Our starting design is an antibody Fv, modelled against an Lrp/AsnC family transcriptional regulator from the TACK group.

The target sequence: MRGRGLLNACILIKTTPLQTESVLEKTAKLKGVRKAFVVYGRFDMIAFAETDDYPGIRALTGTINAIEGVRSTETLVEA

The starting design: VH: QVQLVQSGAEVKKPGASVKVSCKASGYTFTDNFIHWVRQAPGQGLEWMGYIMTVSGYTKYHQNFKDRVTMTRDTSISTAYMELSRLRSDDTAVYYCARADDEIPAIYLFAYWGQGTTVTVSS VL: DIVMSQSPSSLSASVGDRVTITCKSSQSLYESDYGANLLAWYQQKPGKSPKLLIYWASTRYSGVPDRFSGSGSGTDFTLTISSLQPEDFATYYCQQTQKGSTFGQGTKLEIK

This is the structural model for those sequences.
């Protein structure tokens, strides 16, 4: 299925109050995360990710959801 | 290979500012954080803060947050640390540092610049 | 800040000796997100930048000789050099990485 060999995703992250920076520090160096930003609005952070396949995105999302201070995530995967 | 090359030694008077540069090569500059660590003569290491080079997001240690500014210029792969209102106890060697790509942690400083000596004297 | 205390401040030892340096933190360094104690050790020779030796309390960084080992958990940590070599004279620093970064004050190792 892969045209480029990599799958892109945007992971929208809600954090508990006062833990957003800790979550940023832990998320930014995860394998597959290209960059991460603190944002304002419905979500507290966005992570841009590249992995080999959909199972890779699902695993990365699971890792992020397990970080202390992450309340929930929503993942938008490239079509 | 990964290199961090810093600007040369500085001599300053109390009340002045100093801006130290750290030019990165051998990797994609926006993939990492650049940390600044200083070491006063005969003393230990003191972490000052970091800049996330992709975004410019900064975190400063409480002791420096009202006097330090960390910036970067991605077009020349260079990070900067500026310390204002200098006093004699700011005399130190200032290092830039970054983590290894293979370890998922930002505070493990595998690569260091050569250090920049800043002397503050009247 | 998490306070890091090293012991001893300095020591002298002979080539071939087993050397132990301790580091205590003011609070536990265990981090469940990493499943590890967030404690690192660095070596610094005069006039040189620090060199990472050990991370996560006991993991040896790439290229570090296996005579260097780290141990401990929670608040109490140890760096051991099992058979001291002439090139090991240096100052050694522990570092916590759980909340920002804080270094111990250093332990100067002199070889007789």
């Amino acid at each position: 299925m892969r045209g480029r060999g990599l799958l892109n995703a945007c992971i929208l992250i809600k954090t508990t109050p006062l833990q957003t920076e800790s979550v940023l520090e832990k998320t930014a160096k995860l394998k597959g995360v290209r960059k991460a930003f603190v944002v304002y609005g419905r979500f507290d952070m966005i992570a841009f990710a590249e992995t080999d396949d959909y199972p890779g995105i699902r695993a990365l999302t699971g890792t992020i959801n397990a970080i202390e201070g992450v309340r929930s995530t929503e993942t938008l995967v490239e079509a | 290979q990964v290199q961090l090359v810093q600007s040369g030694a500085e001599v300053k008077k109390p009340g002045a500012s100093v801006k130290v540069s750290c030019k990165a090569s051998g990797y994609t500059f926006t993939d990492n954080f650049i940390h600044w660590v200083r070491q006063a003569p005969g003393q230990g290491l003191e972490w000052m803060g970091y800049i996330m080079t992709v975004s410019g997001y900064t975190k400063y240690h409480q002791n420096f947050k009202d006097r330090v500014t960390m910036t970067r210029d991605t077009s020349i792969s260079t990070a900067y640390m500026e310390l204002s209102r200098l006093r004699s106890d700011d005399t130190a060697v200032y290092y830039c540092a970054r983590a290894d790509d293979e370890i998922p942690a930002i505070y493990l400083f595998a690569y260091w610049g050569q250090g920049t000596t800043v002397t503050v004297s009247s | 800040d998490i306070v890091m205390s090293q012991s001893p401040s300095s020591l002298s030892a002979s080539v071939g000796d087993r050397v132990t340096i301790t580091c205590k933190s003011s609070q536990s360094l265990y981090e469940s997100d990493y499943g590890a104690n967030l404690l690192a050790w660095y070596q610094q020779k005069p006039g040189k930048s620090p060199k990472l030796l050990i991370y996560w309390a006991s993991t040896r960084y790439s290229g570090v000789p296996d005579r260097f080992s780290g141990s401990g958990s929670g608040t109490d940590f140890t760096l051991t050099i099992s058979s001291l070599q002439p090139e090991d004279f240096a100052t050694y620093y522990c570092q916590q990485t759980q909340k920002g970064s804080t270094f111990g004050q250093g332990t100067k190792l002199e070889i007789k």

All structures and binding effects here are computed estimates that only experiments could confirm. Antibody residues carry H: or L: for the heavy or light chain, target residues have no prefix, and numbering is sequential along each chain.

Let's see how the antibody sits. Its heavy chain meets two glutamates on a target helix: H:Tyr57 hydrogen-bonds to Glu21, H:Tyr50 and H:Tyr107 hydrogen-bond to Glu25, and H:Lys59 forms salt bridges with both. Nearby, H:Phe33 rests against Ala28, H:Met52 against Leu24 and Ala36, and H:Ser55 against Phe37.

The site also offers two lysines. Lys29 is held by hydrogen bonds with H:Asn32 and the backbone of H:Asp100, and by a salt bridge with H:Asp101. Lys26 faces CDR-L1, where it meets L:Glu31, L:Asp33 and L:Tyr34. This is our working design until a variant improves on it.

## Trial 1: H:A105Y

We begin in CDR-H3 with H:A105Y, which is expected to be a much weaker binder. The alanine only grazes the target's Lys29, and with tyrosine there, the antibody cannot be placed reliably on the target. Perhaps the loop cannot accommodate a large ring, but the contacts don't establish that. We keep alanine.

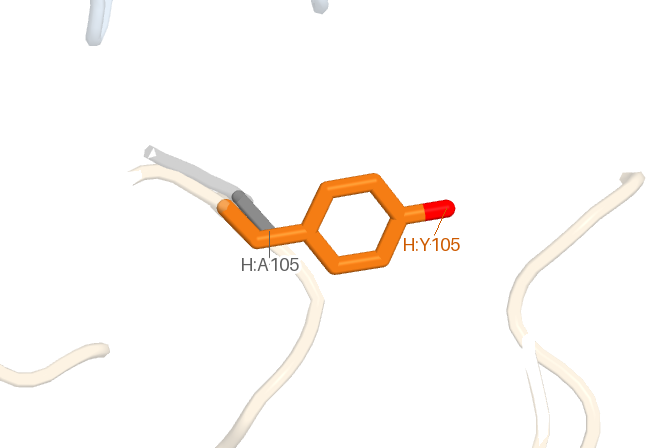
H:A105Y overlaid on the earlier pose, with the old side chain gray and the new one orange; target residues, blue in close-ups, are too distant to appear here. Only one of the repeated predictions is pictured each time, with dashes for its possible hydrogen bonds; only those that persist from model to model count as bonds in the text.

## Trial 2: L:E31D

With L:E31D in CDR-L1, the antibody is expected to be a stronger binder. Glutamate forms a salt bridge with Lys26 but also lies near the target's negatively charged Glu68. Aspartate, one methylene shorter, keeps the bridge without that close approach, so it probably retains the attraction with less repulsion. This swap joins the working design.

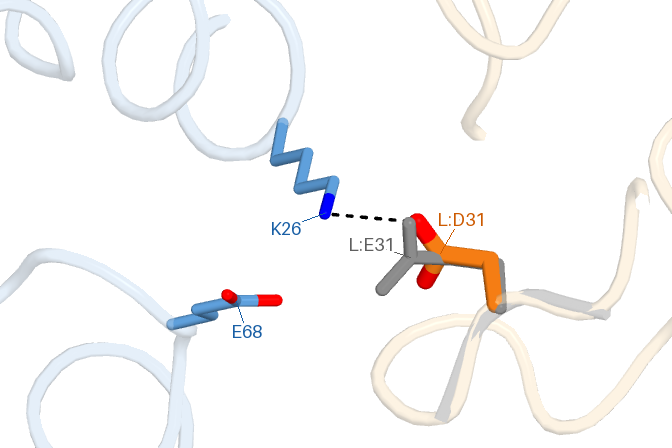
L:E31D with target residues Lys26 and Glu68.

## Trial 3: H:K59V

Next comes H:K59V in CDR-H2, and the expected result is a much weaker binder. The lysine lies along Glu21 and pairs its charge with both Glu21 and Glu25. Short, neutral valine can form neither salt bridge, which may be why no dependable binding arrangement emerges. Lysine stays.

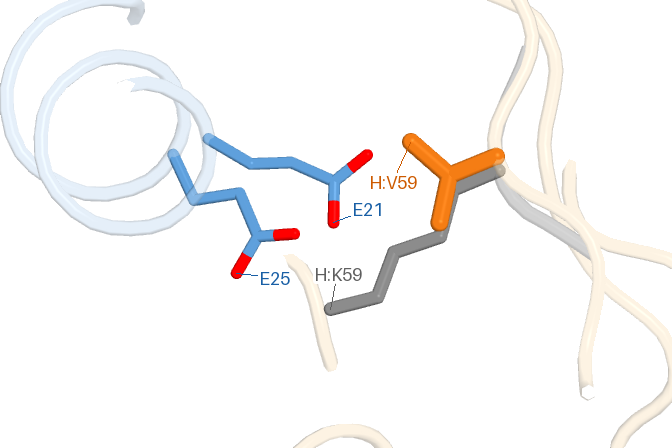
H:K59V laid onto the earlier pose, beside target residues Glu21 and Glu25.

## Trial 4: H:V54N/L:Y34L

The double swap H:V54N/L:Y34L is expected to make a far weaker binder. In CDR-H2, H:Val54 leans against Lys35 and Phe37 on a target strand. Asparagine keeps Phe37 and adds a hydrogen bond to the Ala36 backbone, but loses Lys35, while H:Met52 slips off Ala36. In CDR-L1, leucine fails to maintain the tyrosine's contact with Lys26. Either swap could be responsible, and we take neither.

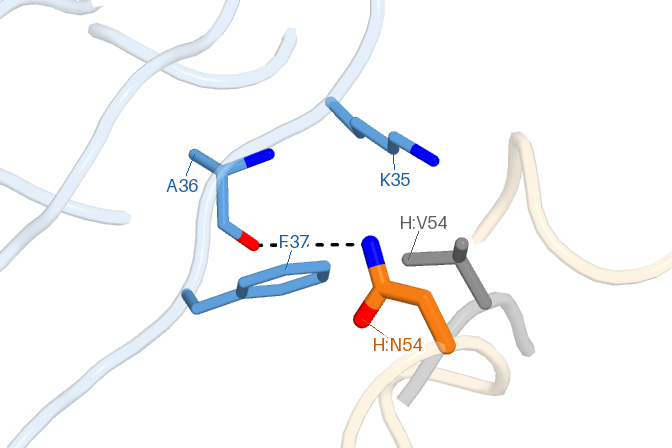
H:V54N with target residues Lys35, Ala36 and Phe37.

## Trial 5: L:D33P

What about L:D33P in CDR-L1? We expect a much weaker binder. Although the aspartate sits near the like charge of Glu68, it hydrogen-bonds to that residue's backbone, touches Ile67 and forms a salt bridge with Lys26. Proline's side chain can supply neither polar interaction, and its ring may distort the loop. The variant yields no trustworthy model of the complex, so we keep aspartate.

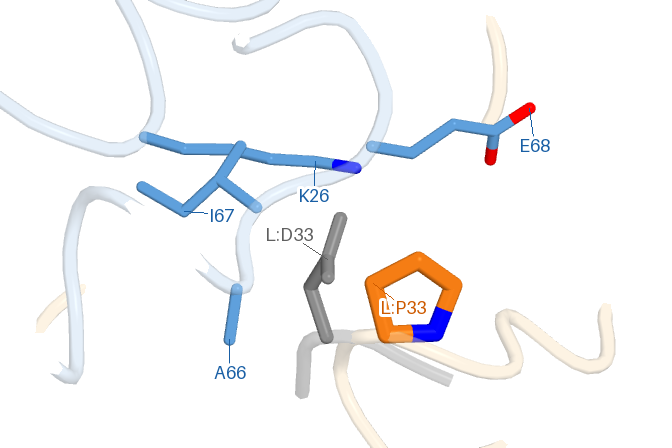
L:D33P superimposed on the earlier pose, with target residues Lys26, Ala66, Ile67 and Glu68.

## Trial 6: H:S55Q

Back in CDR-H2, H:S55Q is expected to give a stronger binder. Serine touches only Phe37. The longer glutamine retains that contact, reaches Val38 and hydrogen-bonds to its backbone. Elsewhere, H:Met52 loses Ala36 and H:Lys59 loses its salt bridge to Glu21, but the added hold on the strand appears to outweigh both losses. We carry glutamine forward.

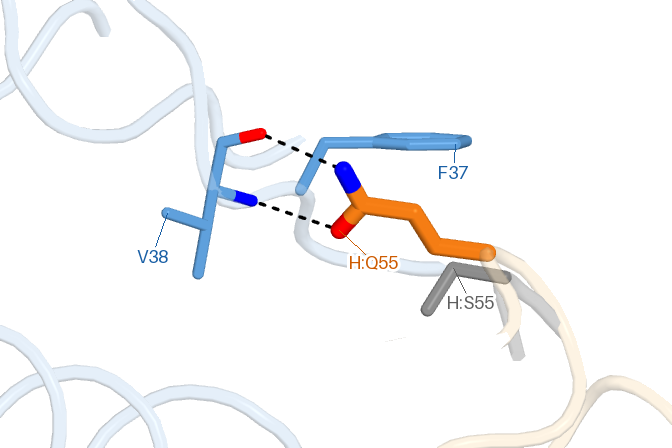
H:S55Q with target residues Phe37 and Val38.

## Trial 7: H:Q55I

At the same position, H:Q55I is expected to be a much weaker binder. Isoleucine might seem a natural partner for the nonpolar Phe37 and Val38, but its side chain cannot hydrogen-bond to the Val38 backbone, and its branched bulk may fit poorly. That remains an inference, since the variant's placement is uncertain. The working design keeps glutamine.

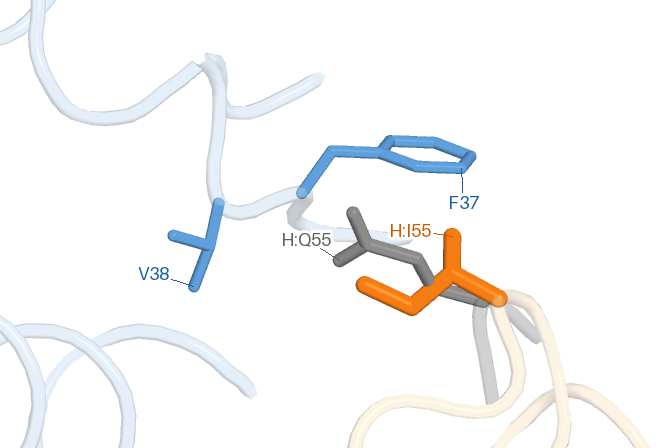
H:Q55I overlaid on the earlier pose, near target residues Phe37 and Val38.

## Trial 8: H:F33Y

H:F33Y adds a hydroxyl in CDR-H1, and a far weaker binder is expected. Both rings rest against Ala28. The differences appear around Lys29, which loses its hydrogen bond with H:Asn32 and gains contact with H:Pro104. The hydroxyl may be awkward to accommodate here, though these contacts don't explain so large a drop. Phenylalanine remains.

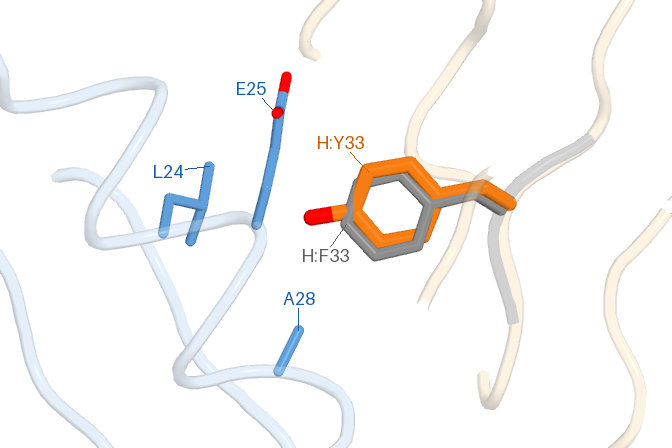
H:F33Y with target residues Leu24, Glu25 and Ala28.

## Trial 9: H:T53P/H:A99D

Now take H:T53P/H:A99D, which is expected to be a stronger binder. In CDR-H3, H:Ala99 already touches Lys29, and aspartate adds a salt bridge to it. That lysine also gains H:Pro104 as a neighbour, while giving up its bonds with H:Asn32 and H:Asp101.

In CDR-H2, neither H:Thr53 nor its proline replacement consistently touches the target, although proline could influence the loop's shape. The new charge pair is a plausible explanation, but this trial cannot divide the credit. Both swaps enter the working design.

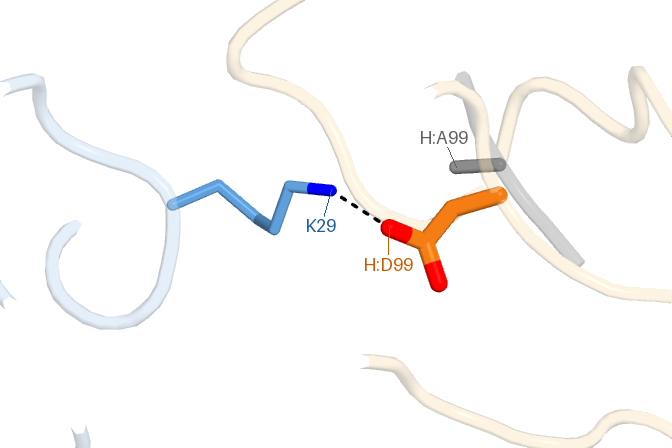
H:A99D with target residue Lys29.

## Trial 10: H:F33A/H:V54N

From H:F33A/H:V54N, we expect a much weaker binder. Cutting H:Phe33 back to alanine removes its contact with Ala28. Asparagine in place of H:Val54 still meets Phe37 but no longer Lys35. Lost nonpolar contact probably matters, though we can't say which swap costs more. Both are set aside.

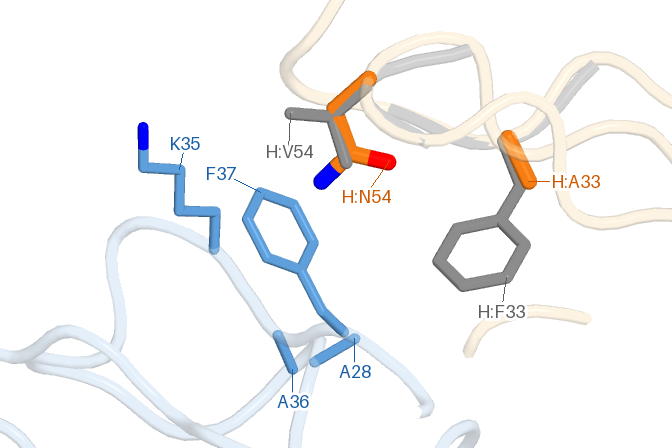
H:F33A/H:V54N with target residues Ala28, Lys35, Ala36 and Phe37.

## Trial 11: H:P104E

In CDR-H3, H:P104E is expected to be about as strong a binder as the working design. Proline touches Lys29, whereas glutamate also reaches Leu30 and Lys31 and hydrogen-bonds to the Lys31 backbone. Those gains may be offset by a looser loop, or by the cost of drawing a charge partly out of water. We stay with proline.

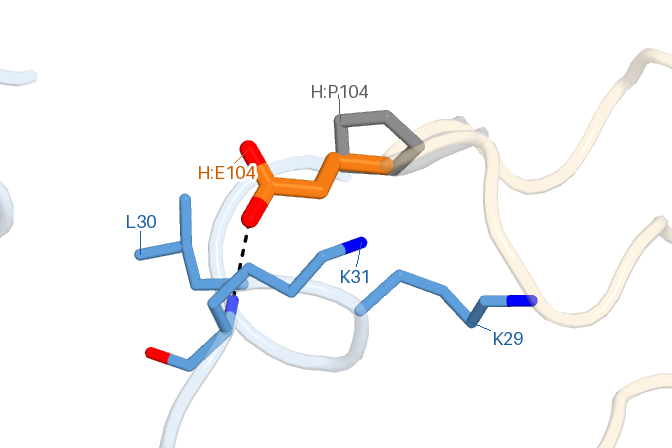
H:P104E with target residues Lys29, Leu30 and Lys31.

## Trial 12: H:M52N

Make the CDR-H2 swap H:M52N, and the antibody is expected to be a far weaker binder. Methionine lies against Leu24. Asparagine trades that contact for a hydrogen bond to the Ala36 backbone, and H:Phe33 now touches Leu24. Apparently neither compensates for losing a long, nonpolar side chain beside the leucine. Methionine is retained.

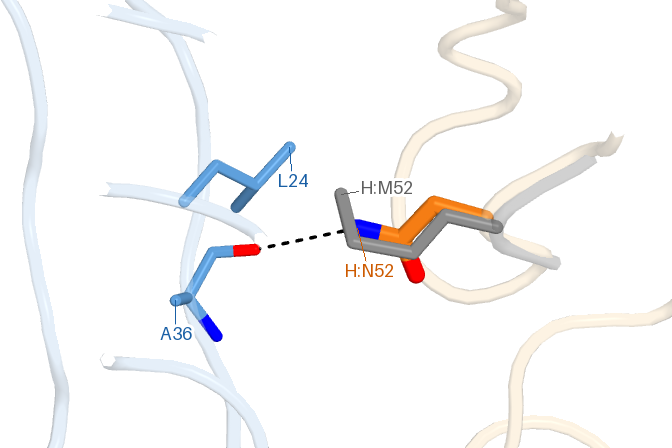
H:M52N with target residues Leu24 and Ala36.

## Trial 13: H:D99Q

H:D99Q, in CDR-H3, is expected to produce a weaker binder. Glutamine still touches Lys29 but cannot form the salt bridge. The lysine changes partners, losing H:Pro104 and the H:Asp100 backbone while gaining the H:Asp31 backbone and a salt bridge with H:Asp101. Because H:Pro53 is present in both designs, this comparison suggests that H:Asp99 itself contributes, probably through its charge. We keep it.

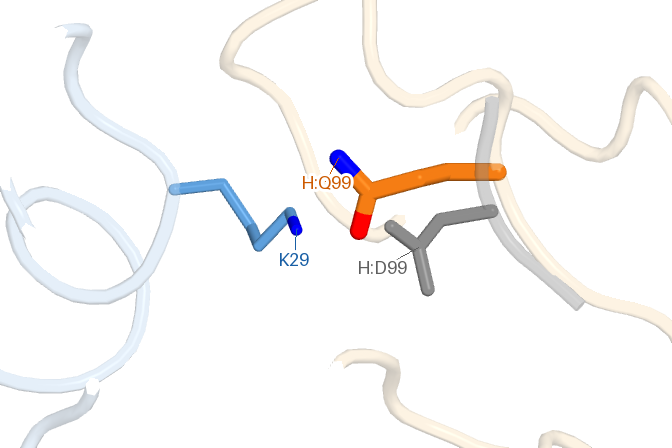
H:D99Q with target residue Lys29.

## Trial 14: H:Y50I/H:D99T

For H:Y50I/H:D99T, the expectation is a much weaker binder. Isoleucine lacks the ring and hydroxyl with which H:Tyr50, in CDR-H2, meets Glu25, and threonine lacks the charge that pairs H:Asp99 with Lys29. Both losses could matter, but the modelled complex is too uncertain to show new contacts. The working design is unchanged.

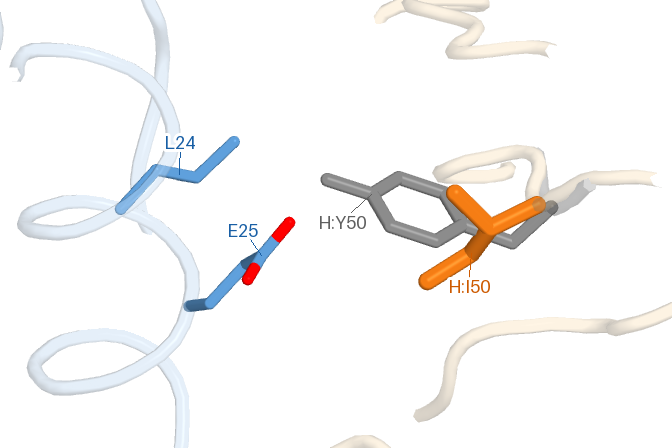
H:Y50I laid onto the earlier pose, with target residues Leu24 and Glu25.

## Trial 15: H:Q55S/L:Y34L

The combination H:Q55S/L:Y34L is expected to be a far weaker binder. Serine keeps Phe37 but loses the hydrogen bond to the Val38 backbone, and leucine again leaves Lys26. Meanwhile, Lys29 gains a hydrogen bond with the H:Ile103 backbone and sits less snugly against H:Asp99. Trial 6 already favors glutamine over serine, but leucine's share is unresolved because it is never tested alone. Neither swap is kept.

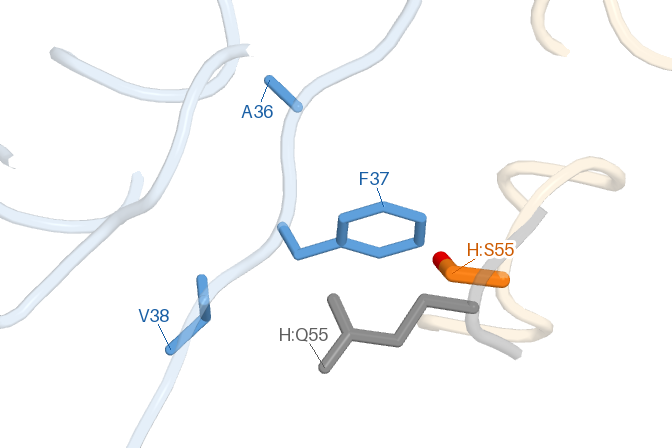
H:Q55S with target residues Ala36, Phe37 and Val38.

## What this target wants

The best design overall carries H:T53P/H:S55Q/H:A99D/L:E31D and is expected to be a much stronger binder than the starting antibody.

Its sequence: VH: QVQLVQSGAEVKKPGASVKVSCKASGYTFTDNFIHWVRQAPGQGLEWMGYIMPVQGYTKYHQNFKDRVTMTRDTSISTAYMELSRLRSDDTAVYYCARDDDEIPAIYLFAYWGQGTTVTVSS VL: DIVMSQSPSSLSASVGDRVTITCKSSQSLYDSDYGANLLAWYQQKPGKSPKLLIYWASTRYSGVPDRFSGSGSGTDFTLTISSLQPEDFATYYCQQTQKGSTFGQGTKLEIK

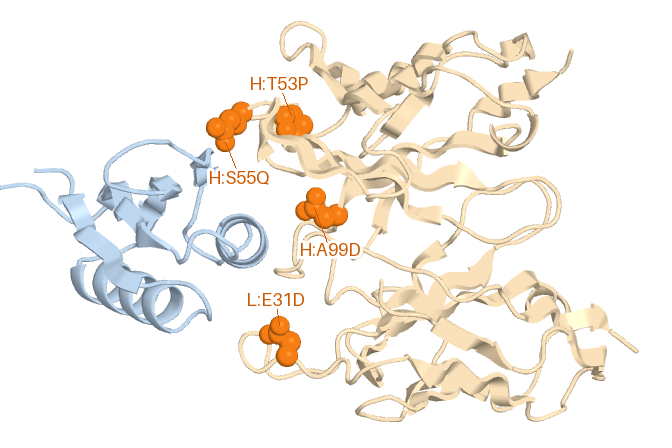
The whole final complex, with the target pale blue, the antibody pale orange and the side chains that differ from the start as orange spheres.

Around the target's helix, the predictions favor carefully placed opposite charges. Glu21 and Glu25 are met by the positive H:Lys59 and by hydrogen bonds from H:Tyr50, H:Tyr57 and H:Tyr107, although the last two are never varied. The target's lysines suit short acidic side chains: H:Asp99 for Lys29, and L:Asp31 and L:Asp33 for Lys26. The longer L:Glu31 seems to bring its charge too near Glu68.

On nonpolar surfaces, the predictions favor H:Met52 against Leu24 and H:Phe33 against Ala28. Along the strand, they favor a polar side chain long enough to reach the Val38 backbone, as H:Gln55 does. H:Val54 and L:Tyr34 also look worth keeping, though that evidence comes only from paired swaps, and the contribution of H:Pro53 is unknown.

The predictions argue against neutralizing the charge pairs, replacing H:Ala105 with a bulky ring, or adding a hydroxyl to H:Phe33. They also discourage giving up a nonpolar contact to gain a hydrogen bond. What they favor is a polar interaction added by a side chain that keeps the contact it already has.